# Minibinder design review: a putative cupin sugar epimerase

The target is a putative cupin superfamily sugar epimerase from Actinomycetes.

Target sequence: MRSDDLIASLDLAPHPEGGCFRRVYTSPLSLGDRAAVTSIYYLMTSAQPEGRLHRNRSDILHYHLEGGPIDYLLLGPDGDLRHERLHADRRDLLVPGGCWKASRLPAGVTYALVAEVVTPGFDFADHEFGTEAALAGSPHLDELRPFLHP

Starting binder sequence: MDVKKMTAEEFIDYLLEKLREAKAEGKRFLSAEVQAEIFEYMGAVKKEVLYDAVEGLYSDGVLKDYDKAEEILRKAKEAQ

Backbone model:
Amino acid sequence: MRSDDLIASLDLAPHPEGGCFRRVYTSPLSLGDRAAVTSIYYLMTSAQPEGRLHRNRSDILHYHLEGGPIDYLLLGPDGDLRHERLHADRRDLLVPGGCWKASRLPAGVTYALVAEVVTPGFDFADHEFGTEAALAGSPHLDELRPFLHP
Amino acid sequence: MDVKKMTAEEFIDYLLEKLREAKAEGKRFLSAEVQAEIFEYMGAVKKEVLYDAVEGLYSDGVLKDYDKAEEILRKAKEAQ
């Protein structure tokens, strides 16, 4: 399987949102109390084809590197839900800080490899999983429920 | 188990146990579930010494080096 080759060659480990990842870069430069930038490889496979809903304070740039398409569900602070797809015909996506993001492989897709660049750099204090309570009152809760943290 | 109710020392001991289990099972690192618990704990309980230790677990070369990961956690426990 190509995904097994990627896990081995890129030295990927399980990610708490789902899928596999490795930290590639943490900037030695600072932006406030954060590294200026952090980045990862992120691999989603058909073994777990959904990424959990989460929110970060920082902007996250996504770049499709290899594999099949990957879908994102993005819930903005305005309450609107957007669906975006990354693949060969559209390789970049910005998820602004404060937006909720979930991800999914379409049916029949075996893997997708993405680079994610976070600026200001990732900090655990900024990360929040989506829960039933956090999404209470959203008209999109039913669609997002499969991606919620218990 | 609600990890957010653990003291820092209890949480470090919890992680050490999970690290040993993952090593014994030949896993590449802590499970996705345990890592989600790390994220939840760090978001709710902000202790400087834990922050440095957890960031160290995700630094280059540590994800597959169980001895180094264990050393990081034990040093954090000694600082409690």
């Amino acid at each position: 399987m190509r995904s097994d080759d990627l896990i081995a060659s890129l030295d990927l480990a399980p990610h708490p949102e789902g899928g596999c990842f490795r930290r590639v870069y943490t900037s030695p430069l600072s932006l406030g109390d954060r590294a200026a930038v952090t980045s990862i490889y992120y691999l989603m496979t058909s073994a777990q084809p959904e990424g959990r809903l989460h929110r970060n304070r920082s902007d996250i740039l996504h770049y499709h590197l290899e594999g099949g398409p990957i879908d994102y569900l993005l819930l903005g602070p305005d309450g609107d839900l957007r669906h975006e797809r990354l693949h060969a015909d559209r390789r970049d996506l910005l998820v602004p800080g404060g937006c909720w993001k979930a991800s999914r492989l379409p049916a029949g897709v075996t893997y997708a490899l993405v680079a994610e660049v976070v600026t200001p750099g990732f900090d655990f204090a900024d990360h929040e999983f989506g829960t039933e309570a956090a999404l209470a009152g959203s008209p999109h809760l039913d669609e997002l429920r499969p991606f919620l943290h218990p | 188990m609600d990890v957010k109710k653990m003291t820092a020392e209890e949480f470090i001991d919890y992680l050490l146990e999970k690290l040993r289990e993952a090593k014994a099972e030949g896993k590449r690192f802590l499970s996705a579930e345990v890592q989600a618990e790390i994220f939840e704990y760090m978001g709710a309980v902000k202790k400087e010494v834990l922050y440095d230790a957890v960031e160290g677990l995700y630094s280059d070369g540590v994800l597959k080096d169980y001895d180094k990961a264990e050393e990081i956690l034990r040093k954090a426990k000694e600082a409690q």

All structures and binding outcomes here are computed, and none is measured.

## 1. E40R/K64Y

E40R/K64Y has lower predicted affinity than the starting binder, which remains the reference, meaning the best design so far. In the reference, Glu40 on helix 2 hydrogen-bonds to target His149, and the binder's loop residue Lys64 forms a salt bridge with target Asp11. Arginine reverses one charge and tyrosine removes the other. The model cannot place the mutant reliably, and either change could be responsible.

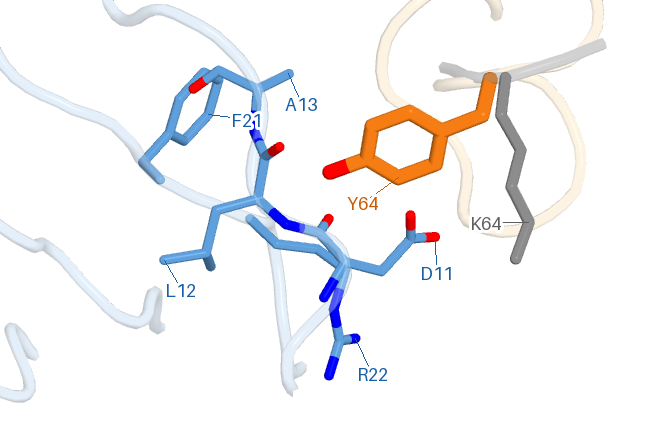
K64Y overlaid on the earlier pose near target Asp11, Phe21 and Arg22, with the old side chain gray, the new one orange and target residues blue. Throughout, dashed lines are the polar contacts of just the one model drawn; the text follows the consensus of the predictions, so the two can differ.

## 2. L30H/K46P

L30H/K46P is less likely to bind, by the model, and is dropped. The binder's Leu30 and Lys46 sit in loops and only graze target Pro14 and Ala125, respectively. Such light contacts do not explain why the mutant's pose becomes uncertain, though a more polar histidine or a rigid proline could disturb the loops themselves.

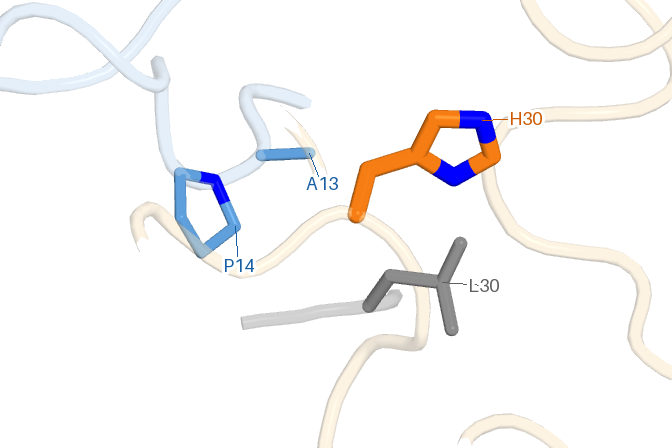
L30H overlaid on the earlier pose beside target Ala13 and Pro14.

## 3. L63M/K64S

L63M/K64S is predicted to improve binding and becomes the reference. In the binder loop after helix 3, Leu63 only brushes target Ala13 and Arg22, whereas the longer, flexible Met63 settles against target Phe21 and Arg22. Ser64 replaces the lysine's salt bridge to target Asp11 with a hydrogen bond.

Elsewhere, binder Phe29 gains contact with target Ala13, while binder Ala36 and Glu40 lose their interactions with target Phe129 and His149. A closer loop fit may explain the gain, but neither mutation is tested alone.

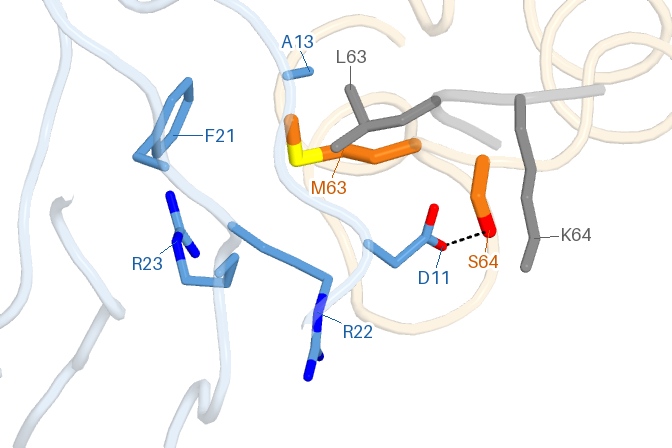
L63M/K64S with target Asp11, Phe21 and Arg22.

## 4. Q35L

With Q35L, predicted affinity is far lower, so the reference keeps its glutamine. Gln35, on helix 2, hydrogen-bonds to the backbone of target Pro14 and rests against target Pro16. Leucine is similar in size but has no side-chain hydrogen-bonding group, and the mutant has no dependable pose. The amide probably helps fix the helix against this stretch of target backbone.

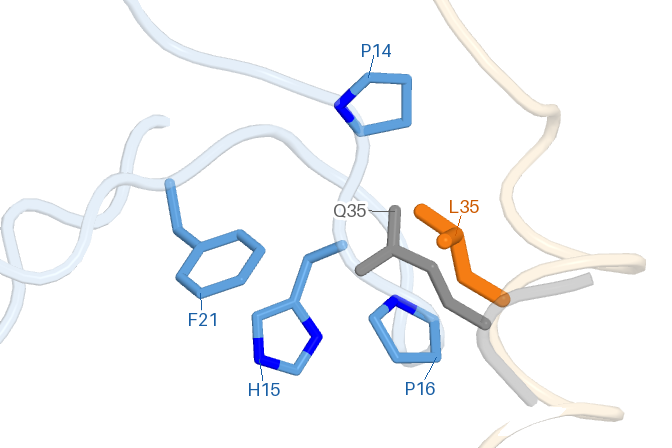
Q35L beside target Pro14, His15 and Pro16.

## 5. Q35Y/S64Y

Q35Y/S64Y is inferior by the score and is not kept. The binder gives up both Gln35, bonded to the backbone of target Pro14, and Ser64, bonded to target Asp11. Tyrosine can hydrogen-bond too, but its hydroxyl sits at the far end of a bulky ring and may miss these partners. The pose is too uncertain to check this or to separate the two effects.

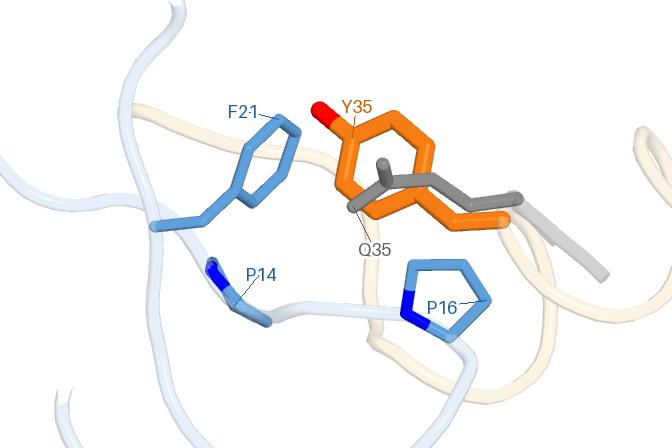
Q35Y near target Pro14, Pro16 and Phe21.

## 6. A32L

A32L is expected to be a much weaker binder and is discarded. Ala32, on helix 2, makes only glancing contact with target Pro14, His15 and Pro16, and with leucine there the model finds no convincing placement. The likely reason is crowding: a light contact can mark a close approach that only a small side chain allows.

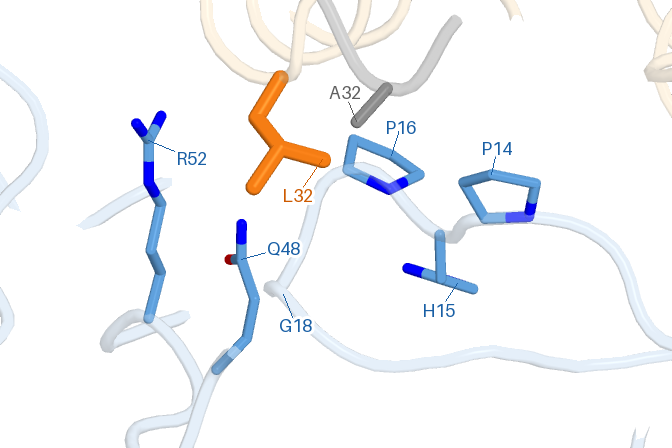
A32L next to target Pro14, His15 and Pro16.

## 7. K46V/V54F

K46V/V54F is predicted to impair binding severely, and the reference stands. Binder Lys46 only skims target Ala125, but Val54 on helix 3 lies against target Phe124, a ring also contacted by binder Phe39, Met42, Tyr51 and Tyr58. Another aromatic may overfill that space. With no reliable pose, an effect of the loop valine cannot be excluded.

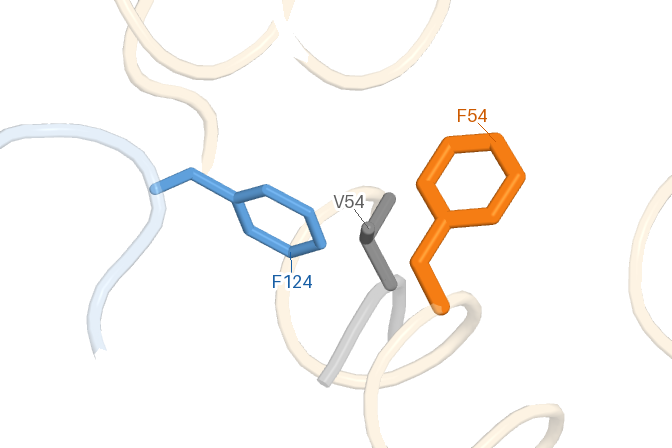
V54F against target Phe124.

## 8. F39E/Y58W

F39E/Y58W is far less likely to bind, by the model, and is set aside. Phe39 on helix 2 nestles among target Pro16, Phe122, Phe124 and His127, while Tyr58 on helix 3 spans target Phe21 and Phe124. Glutamate brings a charge to a largely nonpolar patch, and tryptophan needs more room than tyrosine. Either could account for the unresolved pose.

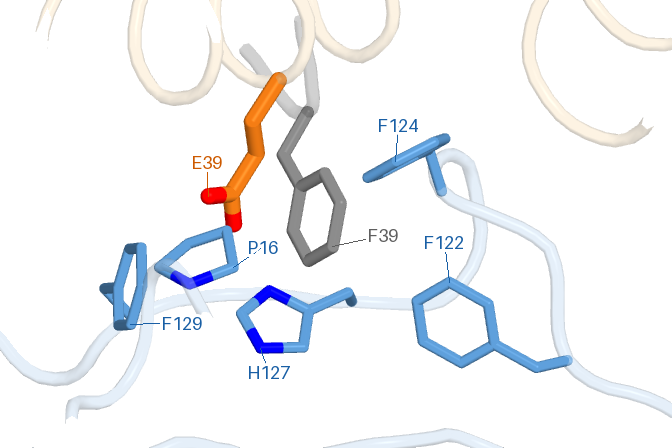
F39E among target Pro16, Phe122, Phe124 and His127.

## 9. A36E

A36E leaves predicted affinity about the same and is not adopted. Ala36, on helix 2, is at the fringe of target Pro16 and Phe129. Glu36 reaches further, forming a salt bridge with target Arg52, leaning on Phe129 and His149, and hydrogen-bonding to the latter. The added contacts bring no clear benefit, perhaps because the carboxylate must shed water to make them.

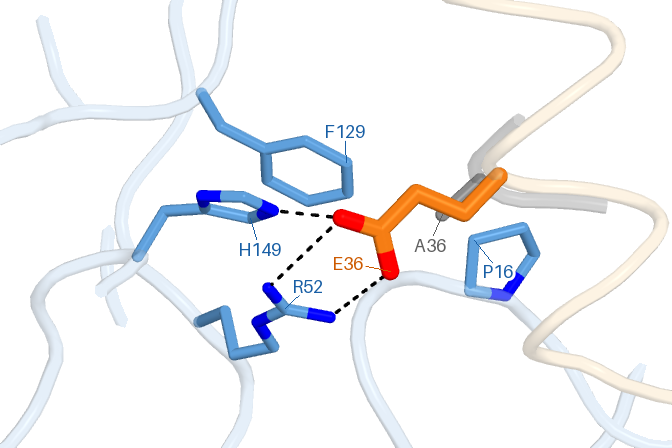
A36E with target Arg52, Phe129 and His149.

## 10. Y58T

Y58T is expected to be a weaker binder, so Tyr58 stays. Its ring extends from helix 3 to both target Phe21 and Phe124. Threonine is short, branched and less favorable in a helix, and the mutant's position on the target is uncertain. It probably cannot cover the same aromatic surface.

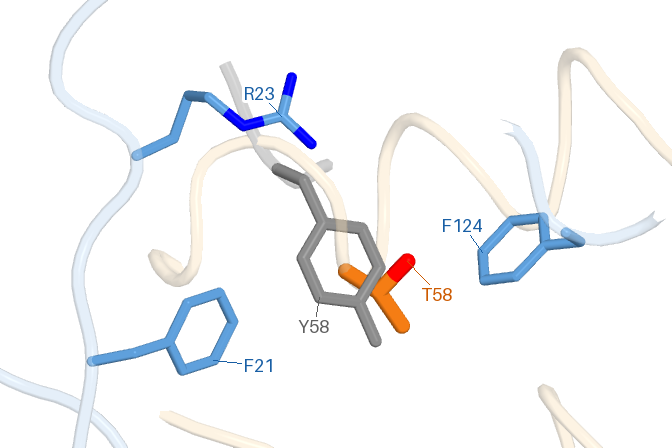
Y58T near target Phe21, Arg23 and Phe124.

## 11. R28N

Predicted affinity falls steeply with R28N, which is rejected. In the reference, the loop residue Arg28 lies along target Ile7 and forms a salt bridge with target Asp11. Asparagine has neither the reach nor the charge, and the model no longer settles on a pose. This suggests that arginine anchors this end of the interface.

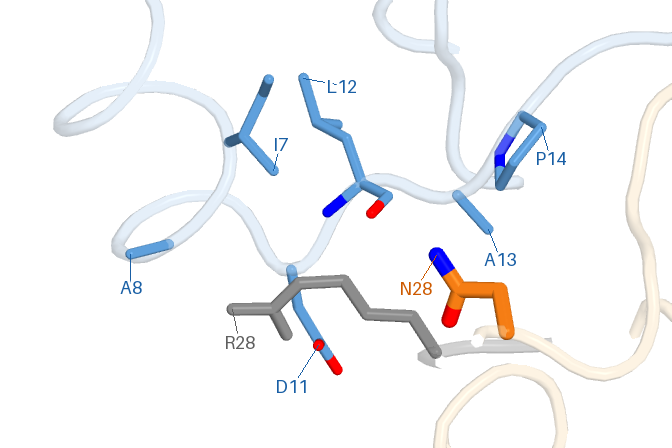
R28N overlaid on the earlier pose near target Ile7, Asp11 and Leu12.

## 12. Y58R/M63L

Y58R/M63L is far inferior by the score and is not carried forward. Binder Tyr58 and Met63 both contact target Phe21, with the tyrosine also reaching target Phe124 and the methionine target Arg22. Arginine replaces a ring with a positive charge near target Arg22 and Arg23, while leucine restores the shorter starting residue. No trustworthy pose emerges, and both changes may weaken the cover over Phe21.

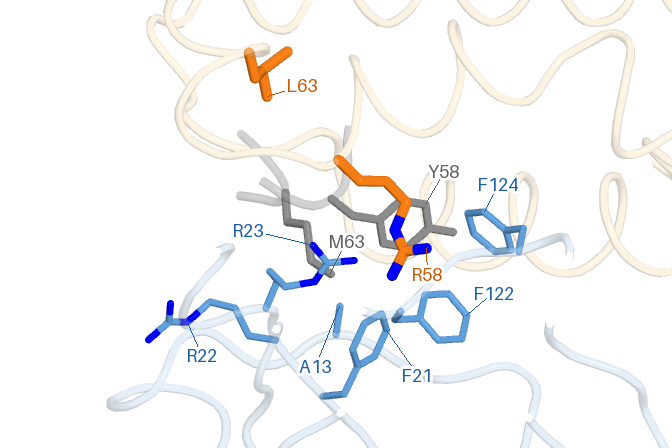
Y58R/M63L near target Phe21, Arg22, Arg23 and Phe124.

## 13. R28V/M42L

R28V/M42L is predicted to impair binding, leaving the reference unchanged. Binder Val28 touches target Ala13 but loses the arginine's contact with target Ile7 and its salt bridge to Asp11. On helix 2, Leu42 meets target Phe124 as Met42 does. Given design 11, losing the arginine is the likelier cause, though a contribution from M42L remains possible.

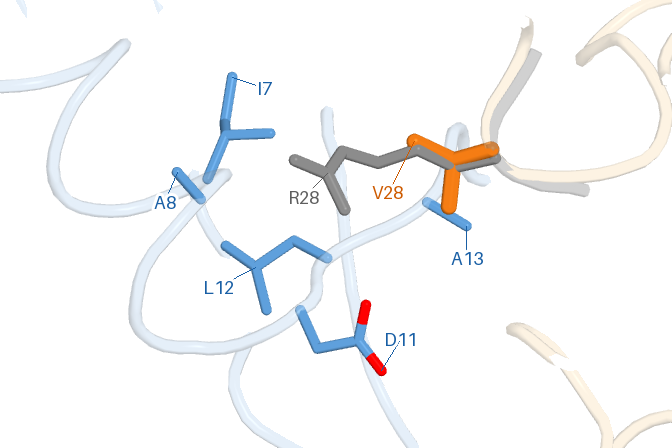
R28V with target Ile7, Asp11 and Ala13.

## 14. F39L

F39L has higher predicted affinity and becomes the reference. Leu39 keeps the phenylalanine's contacts with target Pro16, Phe124 and His127, and trades Phe122 for Phe129. One helical turn away, binder Ala36 regains its contact with target Phe129. A smaller, still nonpolar side chain may let helix 2 sit more snugly among these rings.

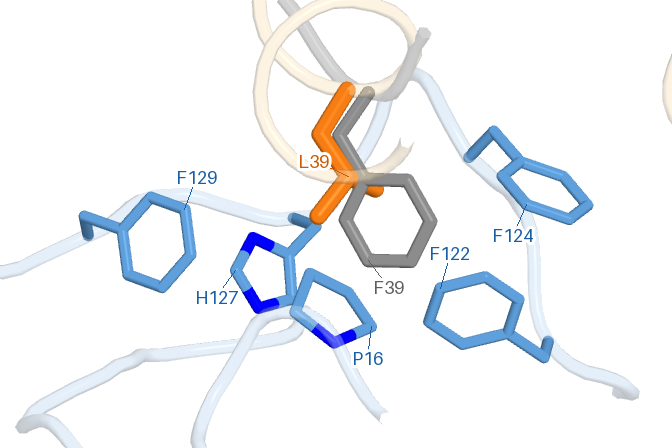
F39L among target Pro16, Phe122, Phe124, His127 and Phe129.

## 15. K47L

K47L is much less likely to bind, by the model, and Lys47 is retained. In the reference, this loop lysine forms a salt bridge with target Asp123 and rests on target Ala125, whereas leucine makes no lasting contact.

The effects spread. Binder Met63 loses target Phe21 and Arg22, and binder Ser64 loses target Asp11. Binder Phe29, Ala36 and Glu40 pick up target Pro14, Pro16 and His149, respectively. Removing the charge pair appears to let the binder shift, and the new contacts do not compensate.

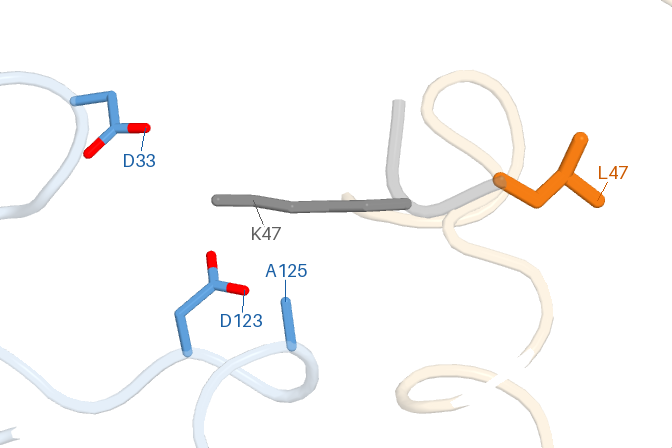
K47L near target Asp123 and Ala125.

## 16. E55K

E55K is expected to be a far weaker binder and is dropped. Glu55, on helix 3, forms a salt bridge with target Arg23. Lys55 instead pairs with target Asp123 and touches target Phe124. Binder Met63 loses target Arg22, while binder Glu40 regains its hydrogen bond to target His149. The salt bridges are apparently not interchangeable: lysine leaves Arg23 near a like charge and may compete with binder Lys47 for Asp123.

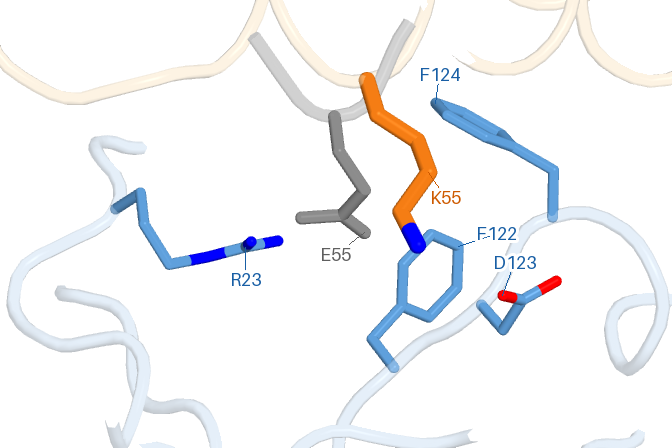
E55K with target Arg23, Asp123 and Phe124.

## 17. Y58F/D60E

Y58F/D60E has much lower predicted affinity, and the reference holds. Binder Tyr58, which lies against target Phe21 and Phe124, loses only its hydroxyl. Binder Asp60, a loop residue paired with target Arg22, keeps its charge and grows by one carbon. Yet the mutant cannot be placed with confidence. The known contacts do not explain so large an effect from such conservative changes.

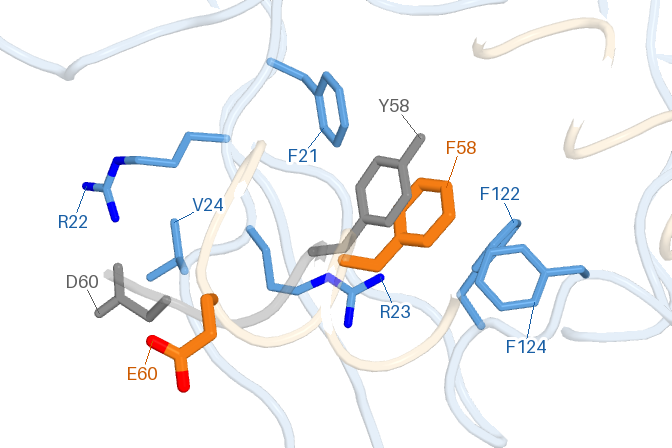
Y58F/D60E near target Phe21, Arg22 and Phe124.

## 18. S59A/V62P

S59A/V62P is predicted to improve binding greatly and becomes the reference. Neither Ser59, at the end of helix 3, nor Val62, in the following loop, has a persistent target contact. Ala59 just grazes target Arg23 and Thr26, and Pro62 does the same at target Asp11. Binder Glu55 gains contact with target Phe124, while binder Asp60 loses its salt bridge to target Arg22.

These small contact changes hardly explain the gain. Alanine favors helices and proline restricts loops, so together they may hold this segment in a shape that suits the target. Their separate contributions are unknown.

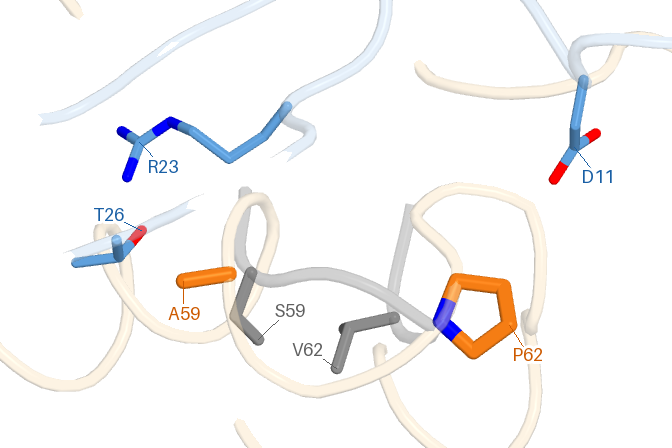
S59A/V62P with target Asp11, Arg23 and Thr26.

## The final design

Design 18 is the best overall, carrying F39L/S59A/V62P/L63M/K64S. Its predicted affinity is far higher than the starting binder's, and its interface is modelled with confidence.

Final binder sequence: MDVKKMTAEEFIDYLLEKLREAKAEGKRFLSAEVQAEILEYMGAVKKEVLYDAVEGLYADGPMSDYDKAEEILRKAKEAQ

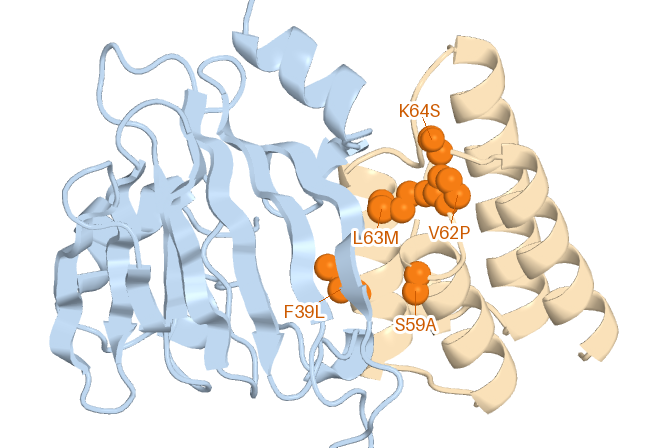
The final complex, with the target pale blue, the binder pale orange and side chains that differ from the start as orange spheres.

## What this target wants from a binder

The predictions favor a closely fitted nonpolar center around target Phe124, supplied by binder Leu39, Met42, Tyr51, Val54 and Tyr58. Leucine is preferred to phenylalanine at 39, and in the final design it also reaches target Pro16, Phe122, His127 and Phe129. Tyrosine is the best-supported choice at 58, where it shares target Phe21 with binder Met63.

Around that center, the model favors specific polar partners: binder Arg28 for target Asp11, Gln35 for the backbone of target Pro14, and Glu55 for target Arg23. Binder Tyr51 hydrogen-bonds to target Asp123. Lys47 is also worth keeping, although its salt bridge to Asp123 is not among the final design's contacts. At the end of helix 3 and beyond, the favored residues come as pairs, Ala59 with Pro62 and Met63 with Ser64.

The predictions argue against bulk at binder position 32, loss of the amide at 35, loss of the positive charge at 28 or 47, charge reversal at 55, and a short side chain at 58. Charge at 39 and aromatics at 54 or 64 are also suspect, though they appear only in double mutants. Extra contacts at position 36 bring no clear predicted gain.